The target is a BlaI/MecI/CopY family transcriptional regulator from Lachnospiraceae: MQTLTRKEEQIMQAVWQIGHPCLISEILKKDTTLKRNTVAPGIITLTKKGYLKVDSIGKSMTRTGRAYAPIVTQHAYDEQQKLIQCVVDSQTTKDGILNYIQLLIDTNQADDAFRANLKEKIEK

The starting binder is a nanobody: QVKLEESGGGLVQAGRSLRLSCAASEHLSSFIAVGWFRQAPGKERESVAVIITSSGKESYADSVKGRFTISRDNAKKTLYLQMNSLKPEDTAVYYCAADVDPYDAEFSWGQGTQVTVSS

A model of the two together, with the target as the first chain:
Amino acid sequence: MQTLTRKEEQIMQAVWQIGHPCLISEILKKDTTLKRNTVAPGIITLTKKGYLKVDSIGKSMTRTGRAYAPIVTQHAYDEQQKLIQCVVDSQTTKDGILNYIQLLIDTNQADDAFRANLKEKIEK
Amino acid sequence: QVKLEESGGGLVQAGRSLRLSCAASEHLSSFIAVGWFRQAPGKERESVAVIITSSGKESYADSVKGRFTISRDNAKKTLYLQMNSLKPEDTAVYYCAADVDPYDAEFSWGQGTQVTVSS
């Protein structure tokens, strides 16, 4: 999953908050600090990065246009950001991975299947 | 420039079927979306049936679901609309449309073909 710029992340936050396939006009309504000149090319880049897809052809007001839906959920993105932050905050990548595993354990996200798979990889 | 040419329209009795064709100047897979729109007298143009080419997802207007089927023949560069159980309310000019350019929100449109459904 490719990293996002600040503006790309801002666009994705608006899309996730809308909660349904949406037009650029709806994104601009959701976050009035965003401008069309930023959102239109940003949507193309986000689609190339695999964060968005063209879902359907929709209508807002009187205009027909592409409705975009997220491929990457906000939850999946947030989890990736937590992993990246653990690595960035650590002296080595290996320490970062261990710190992320500890975070999963501490936040009750390391279920039995995950723990079993981790044990299997450690033992061989 | 993409060229789209519709055919197959005409006068038909209610309850009967028609099949519309749209010949494209380029392969349909090169478009982001392809579909059929219609405009009845005094009404705004509306979406009838659309395919998103990357996913193959088909979308239909509620008024035509179960009666109309969109399909493609990639070898012939042709888009079809099978219209069954036609109603007088389906009377309109039918347009083939393609969304061709990721940077341009405007569709490419055909000239339209008239469908008239008599009671």

The site combines target strand residues, including Val54 to Ile57, Thr64 to Arg66 and Tyr68, with a helical patch around Ala40 and Ile44. The nanobody's CDR2 lies along the first stretch, while CDR3 gathers around target Arg66 and reaches the helix. Numbering is sequential along each chain and follows no antibody scheme. All structures and binding outcomes here are computational estimates, and none has been measured. Each variant is compared with the incumbent, the best design so far.

P102G/Y103P/A105E, all in CDR3, gives a better predicted binder than the start. Ala105 had no stable contact, whereas Glu105 rests against target Arg66 and hydrogen bonds to its backbone and to target Tyr68. Gly102 keeps a backbone hydrogen bond to Arg66, and binder Val100 gains one as Asp101 and Asp104 lose theirs. Pro103 only grazes the helix, giving up the tyrosine's hydrogen bond to target Lys48. The glutamate plausibly outweighs that loss, but its effect is not isolated. All three substitutions are carried forward.

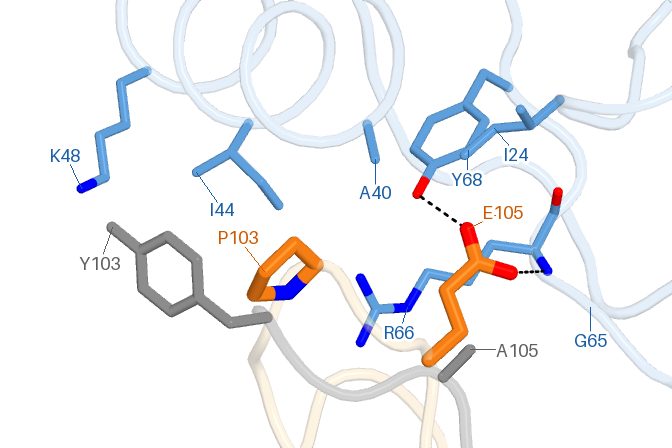
A105E and Y103P are shown near target Ile44, Lys48, Arg66 and Tyr68, with old side chains gray, new ones orange and target residues blue. These views use one predicted model apiece and draw its polar contacts as dashes; the text counts only contacts that most of the models share.

D99N is superior by the score and joins the incumbent. In CDR3, Asp99 formed a salt bridge with target Arg66; Asn99 hydrogen bonds to it instead and also touches target Ile57. A neutral amide may be cheaper than a charge to shield from water beside that hydrophobic residue.

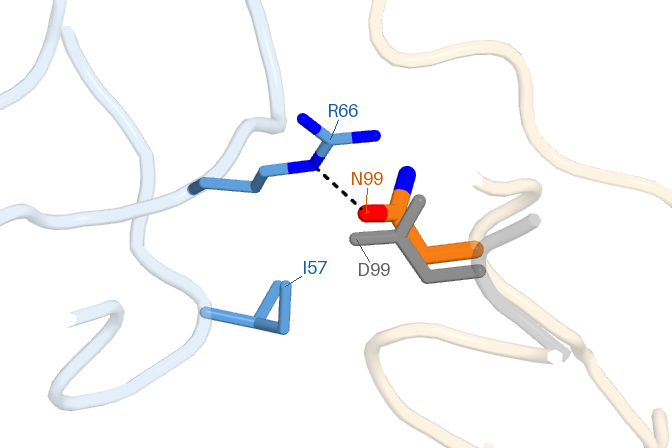
D99N is shown with target Ile57 and Arg66.

N99D/G102R/P103Y makes a poorer predicted binder. Asp99 recovers the salt bridge but loses target Ile57, Arg102 offers the same backbone bond as glycine, and Tyr103 adds packing against target Ile44. The backbone bond from binder Val100 to target Arg66 shifts back to Asp101. Undoing D99N probably explains part of the decline.

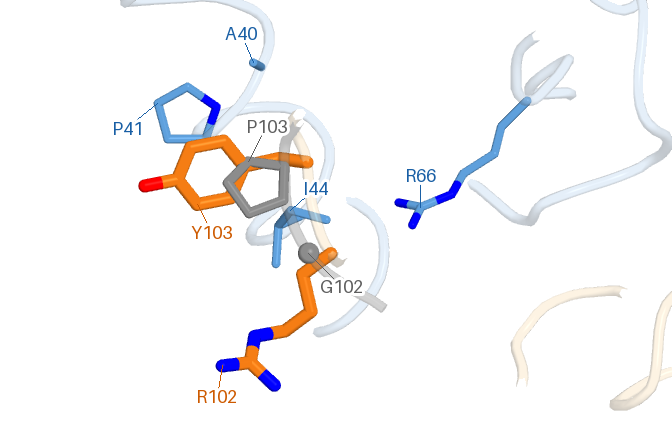
P103Y and G102R are shown with target Ala40, Pro41, Ile44 and Arg66.

I52V/S59N/F107H is far inferior by the score. The variant cannot be placed reliably on the target, so only the old contacts offer clues. In CDR2, Ile52 covered target Val54, Asp55 and Ser56, while Ser59 just brushed Ser56. In CDR3, Phe107 lay against target Ile57 and Thr64. A shorter valine and a more polar histidine may weaken both packing patches at once.

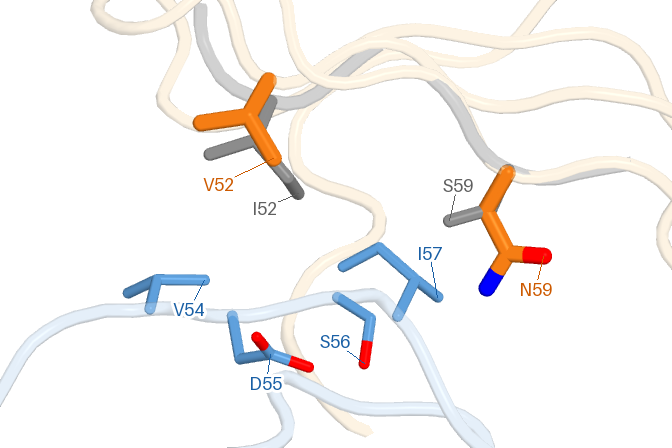
I52V and S59N, laid onto the incumbent's pose, are shown beside target Val54 to Ile57.

With G102R/P103Y/E105P, predicted binding is much poorer, and no dependable arrangement emerges. The first two substitutions still allowed a defined complex when they accompanied N99D, so suspicion falls on Pro105, whose ring cannot reproduce the glutamate's hydrogen bonds to target Arg66 and Tyr68.

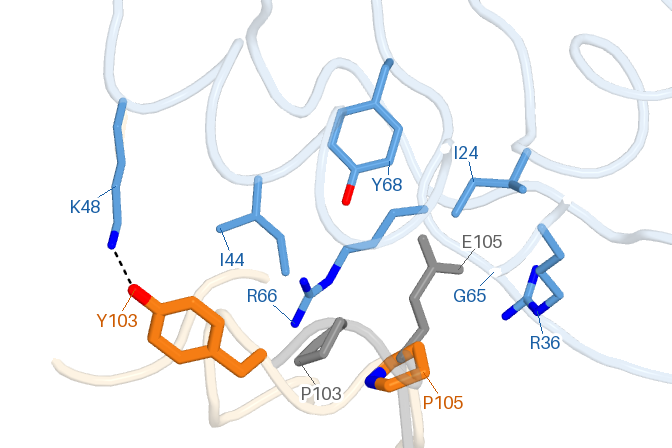
E105P and P103Y are shown with target Ile44, Lys48, Arg66 and Tyr68.

E105W alone is far inferior by the score. The nanobody's position becomes uncertain, leaving no new contacts to interpret. Tryptophan is bulky and lacks the carboxylate oxygens that accept hydrogen bonds, which supports the idea that Glu105 anchors CDR3 to target Tyr68 and the Arg66 backbone.

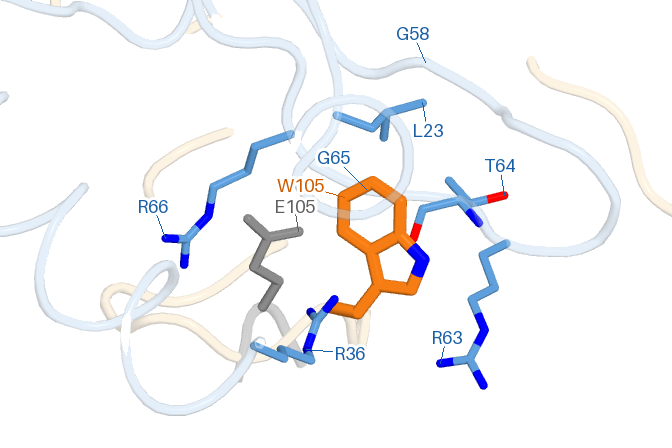
E105W, laid onto the incumbent's pose, is shown near target Arg36, Thr64, Gly65 and Arg66.

S54D/D101P/D104E yields a better predicted binder and becomes the incumbent. The contacts do not explain why. Binder positions 54 in CDR2 and 104 in CDR3 have no persistent target contact before or after, position 101 still only skims target Arg66, and Asn99 loses its packing against target Ile57. Proline might stiffen CDR3 in a useful shape, but no single substitution can be credited.

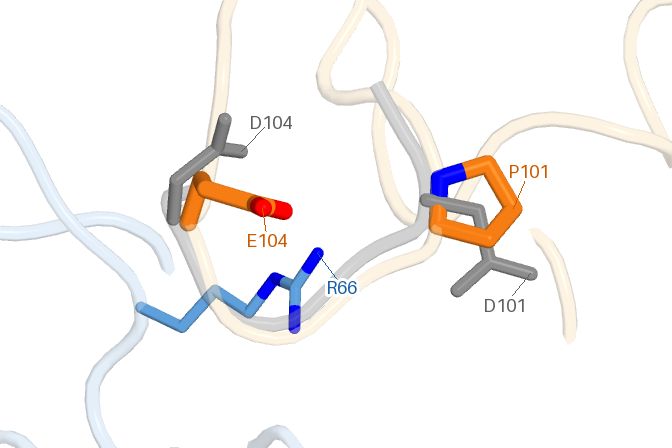
D101P and D104E are shown with target Arg66.

V50L/N99S/F107W is inferior to this new incumbent by the score. Leu50 in CDR2 meets target Ile57 as valine did. Trp107 also keeps Ile57, but trades packing against target Thr64 for a hydrogen bond. Ser99 still hydrogen bonds to target Arg66 but no longer lies against it. Binder Ile52 and Pro103 gain packing, while framework Glu44 loses a salt bridge to target Lys59 and Glu105 loses packing against target Tyr68. Those losses seem to outweigh the gains.

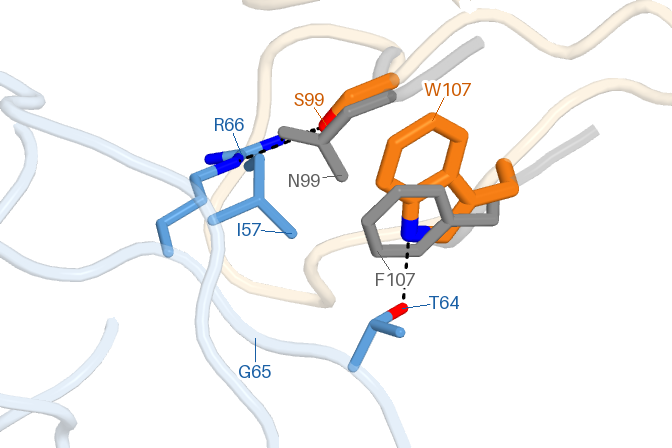
F107W and N99S are shown with target Ile57, Thr64, Gly65 and Arg66.

The CDR2 variant I52V/K57Y/S59R is a much poorer predicted binder. Val52 scarcely reaches target Asp55 and Ser56, which isoleucine covered, and neutral Tyr57 gives up the lysine's salt bridge to Asp55. Arg59 gains a hydrogen bond to Ser56, and binder Asn99 and Phe107 add packing. These apparently cannot replace close fit and charge pairing along the strand.

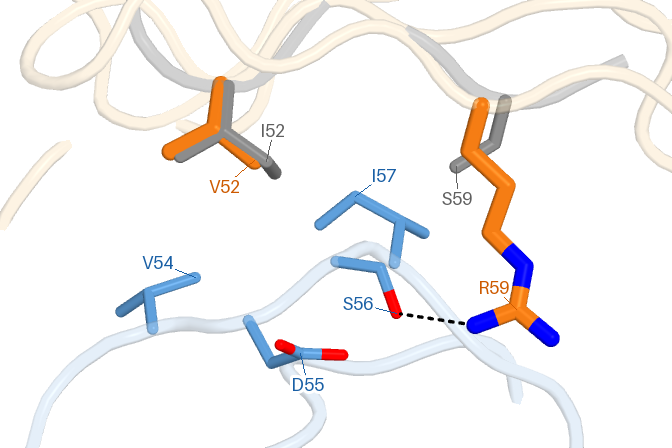
I52V and S59R are shown along target Val54, Asp55, Ser56 and Ile57.

By the score, N99I is far inferior, and the complex cannot be modelled with confidence. Asn99 both touched and hydrogen bonded to target Arg66. Isoleucine has no polar group for that bond, and its branching near the backbone may also crowd the site.

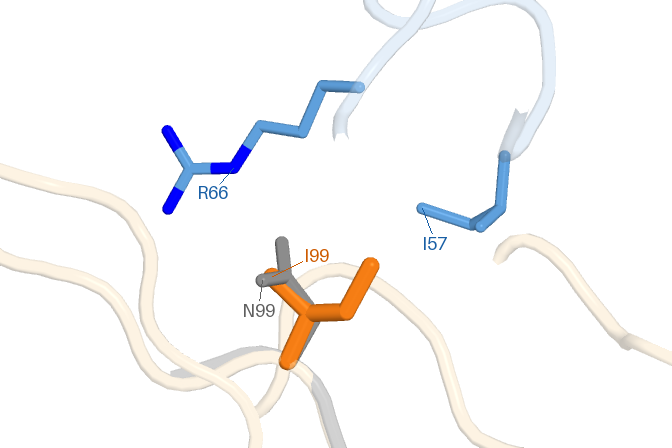
N99I, laid onto the incumbent's pose, is shown with target Ile57 and Arg66.

I32L/V100I/F107L produces a much poorer predicted binder with no trustworthy placement. Ile32 in CDR1 had contacted target Val54 and Arg66, Val100 had bonded to Arg66 through its backbone, and Phe107 had covered target Ile57 and Thr64. All three replacements remain hydrophobic, suggesting that shape matters at one or more of these positions.

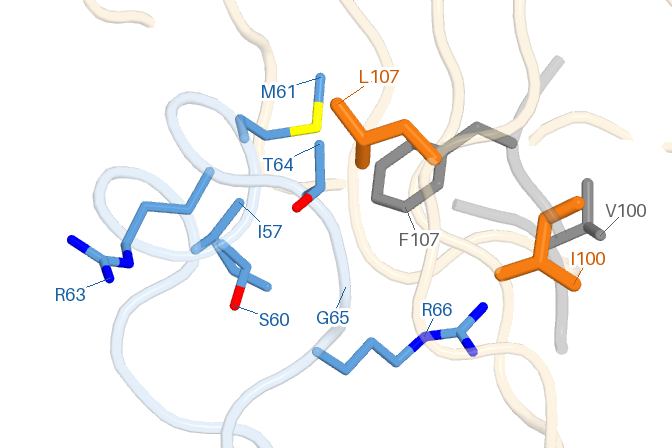
F107L and V100I are shown near target Ile57, Thr64 and Arg66.

N99S on its own is far inferior by the score. The shorter serine loses the hydrogen bond to target Arg66 and hardly reaches it. Although binder Pro103 gains contact with target Pro41, Glu105 loses its bond to the Arg66 backbone and its packing against target Tyr68. Asn99 may therefore help position the rest of the loop. The decline was smaller alongside V50L/F107W, so a substitution's cost can depend on its companions.

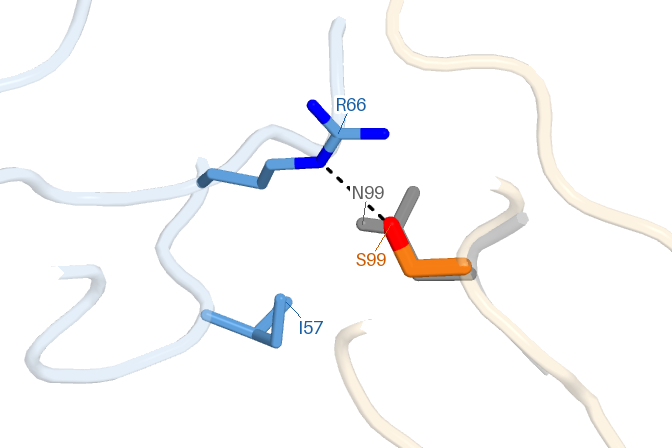
N99S is shown beside target Ile57 and Arg66.

E105L leaves a much poorer predicted binder whose position on the target is unresolved. Leucine is roughly the size of glutamate and could in principle pack against target Arg66 and Tyr68, but its side chain cannot hydrogen bond to either. Together with the tryptophan result, this points to lost polar bonds more than excess bulk.

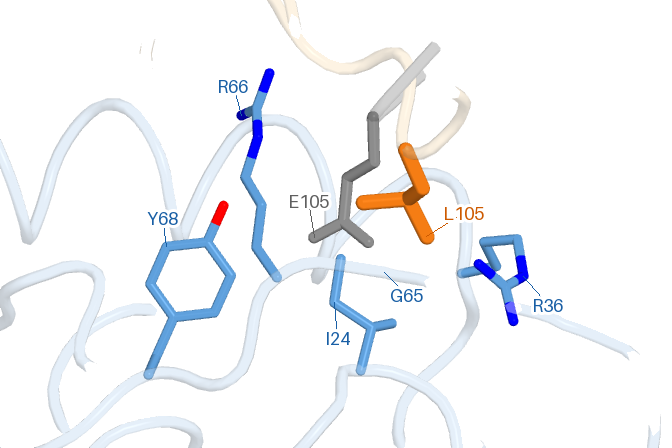
E105L is shown with target Ile24, Arg36, Gly65, Arg66 and Tyr68.

N99D/P103Y/E105P is far inferior by the score. Asp99 regains its salt bridge to target Arg66, Tyr103 meets target Pro41 and Ile44 in place of Ala40, and Pro105 rests against target Gly65 and Arg66 without the glutamate's hydrogen bonds. Binder Glu104 pairs with target Arg36. In the framework, Ser47 engages target Lys59 as Glu44 releases it, and Phe37 leaves target Thr64. The new contacts apparently do not compensate for removing Asn99 and Glu105.

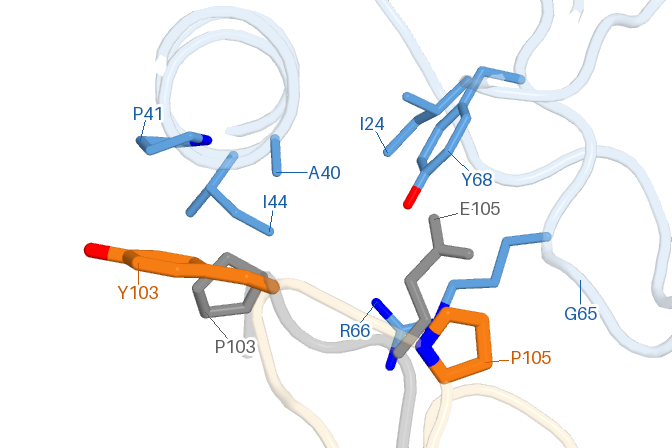
E105P and P103Y are shown with target Pro41, Ile44, Gly65, Arg66 and Tyr68.

N99Q/G102L/F107Y gives a much poorer predicted binder, without a reliable bound structure. Glutamine lengthens the amide side chain that met target Arg66, leucine restricts a glycine backbone that bonded to the same residue, and tyrosine adds a hydroxyl to the ring that lay on target Ile57 and Thr64. Any of these could be responsible.

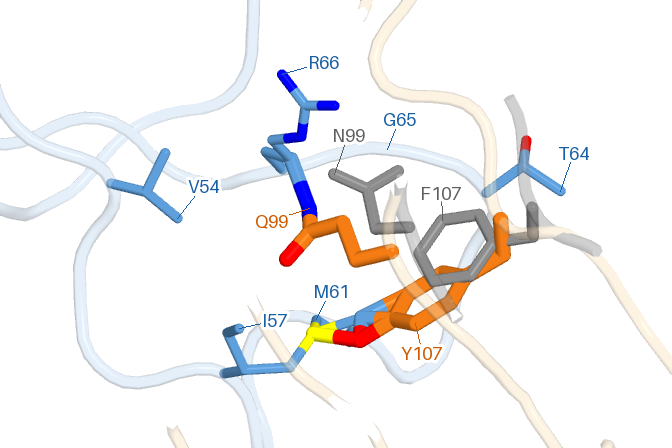
F107Y and N99Q are shown near target Ile57, Thr64 and Arg66.

The best design overall carries S54D/D99N/D101P/P102G/Y103P/D104E/A105E. It is a far better predicted binder than the start, with an interface modelled at moderate confidence: QVKLEESGGGLVQAGRSLRLSCAASEHLSSFIAVGWFRQAPGKERESVAVIITDSGKESYADSVKGRFTISRDNAKKTLYLQMNSLKPEDTAVYYCAANVPGPEEEFSWGQGTQVTVSS

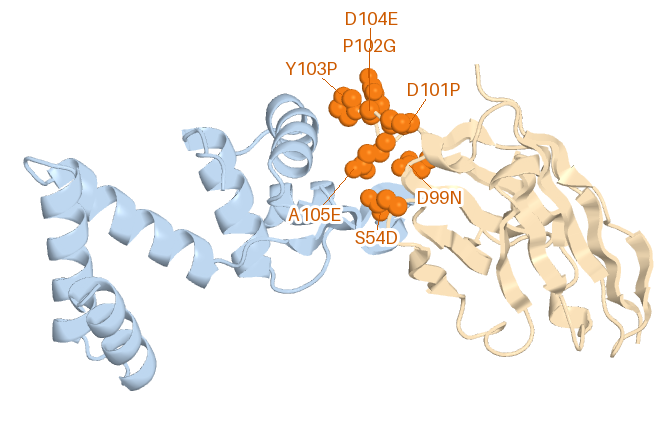
The whole final complex is shown with the target pale blue, the binder pale orange and side chains that differ from the start as orange spheres.

The predictions favor a binder whose CDR3 surrounds target Arg66 with hydrogen bonds. The clearest preferences are asparagine at binder position 99, over aspartate, serine or isoleucine, and glutamate at 105, where it links the Arg66 backbone and target Tyr68. The backbones of binder Val100 and Gly102 complete this network, in a loop that also carries Pro101 and Pro103.

Around that core, the favored design keeps hydrophobic Ala33, Val50 and Phe107 against target Ile57, with Phe37 and Phe107 against target Thor64. Binder Ile32 and Ile52 cover target Val54 to Ser56, while binder Lys57 and Glu44 pair with target Asp55 and Lys59. Evidence for these residues is less direct, since they were changed only in groups or not at all. The predictions argue against nonpolar side chains at 99 or 105, against combinations that shorten Ile52 or replace Phe107, and against trading the hydrogen bonds around target Arg66 for extra contacts elsewhere.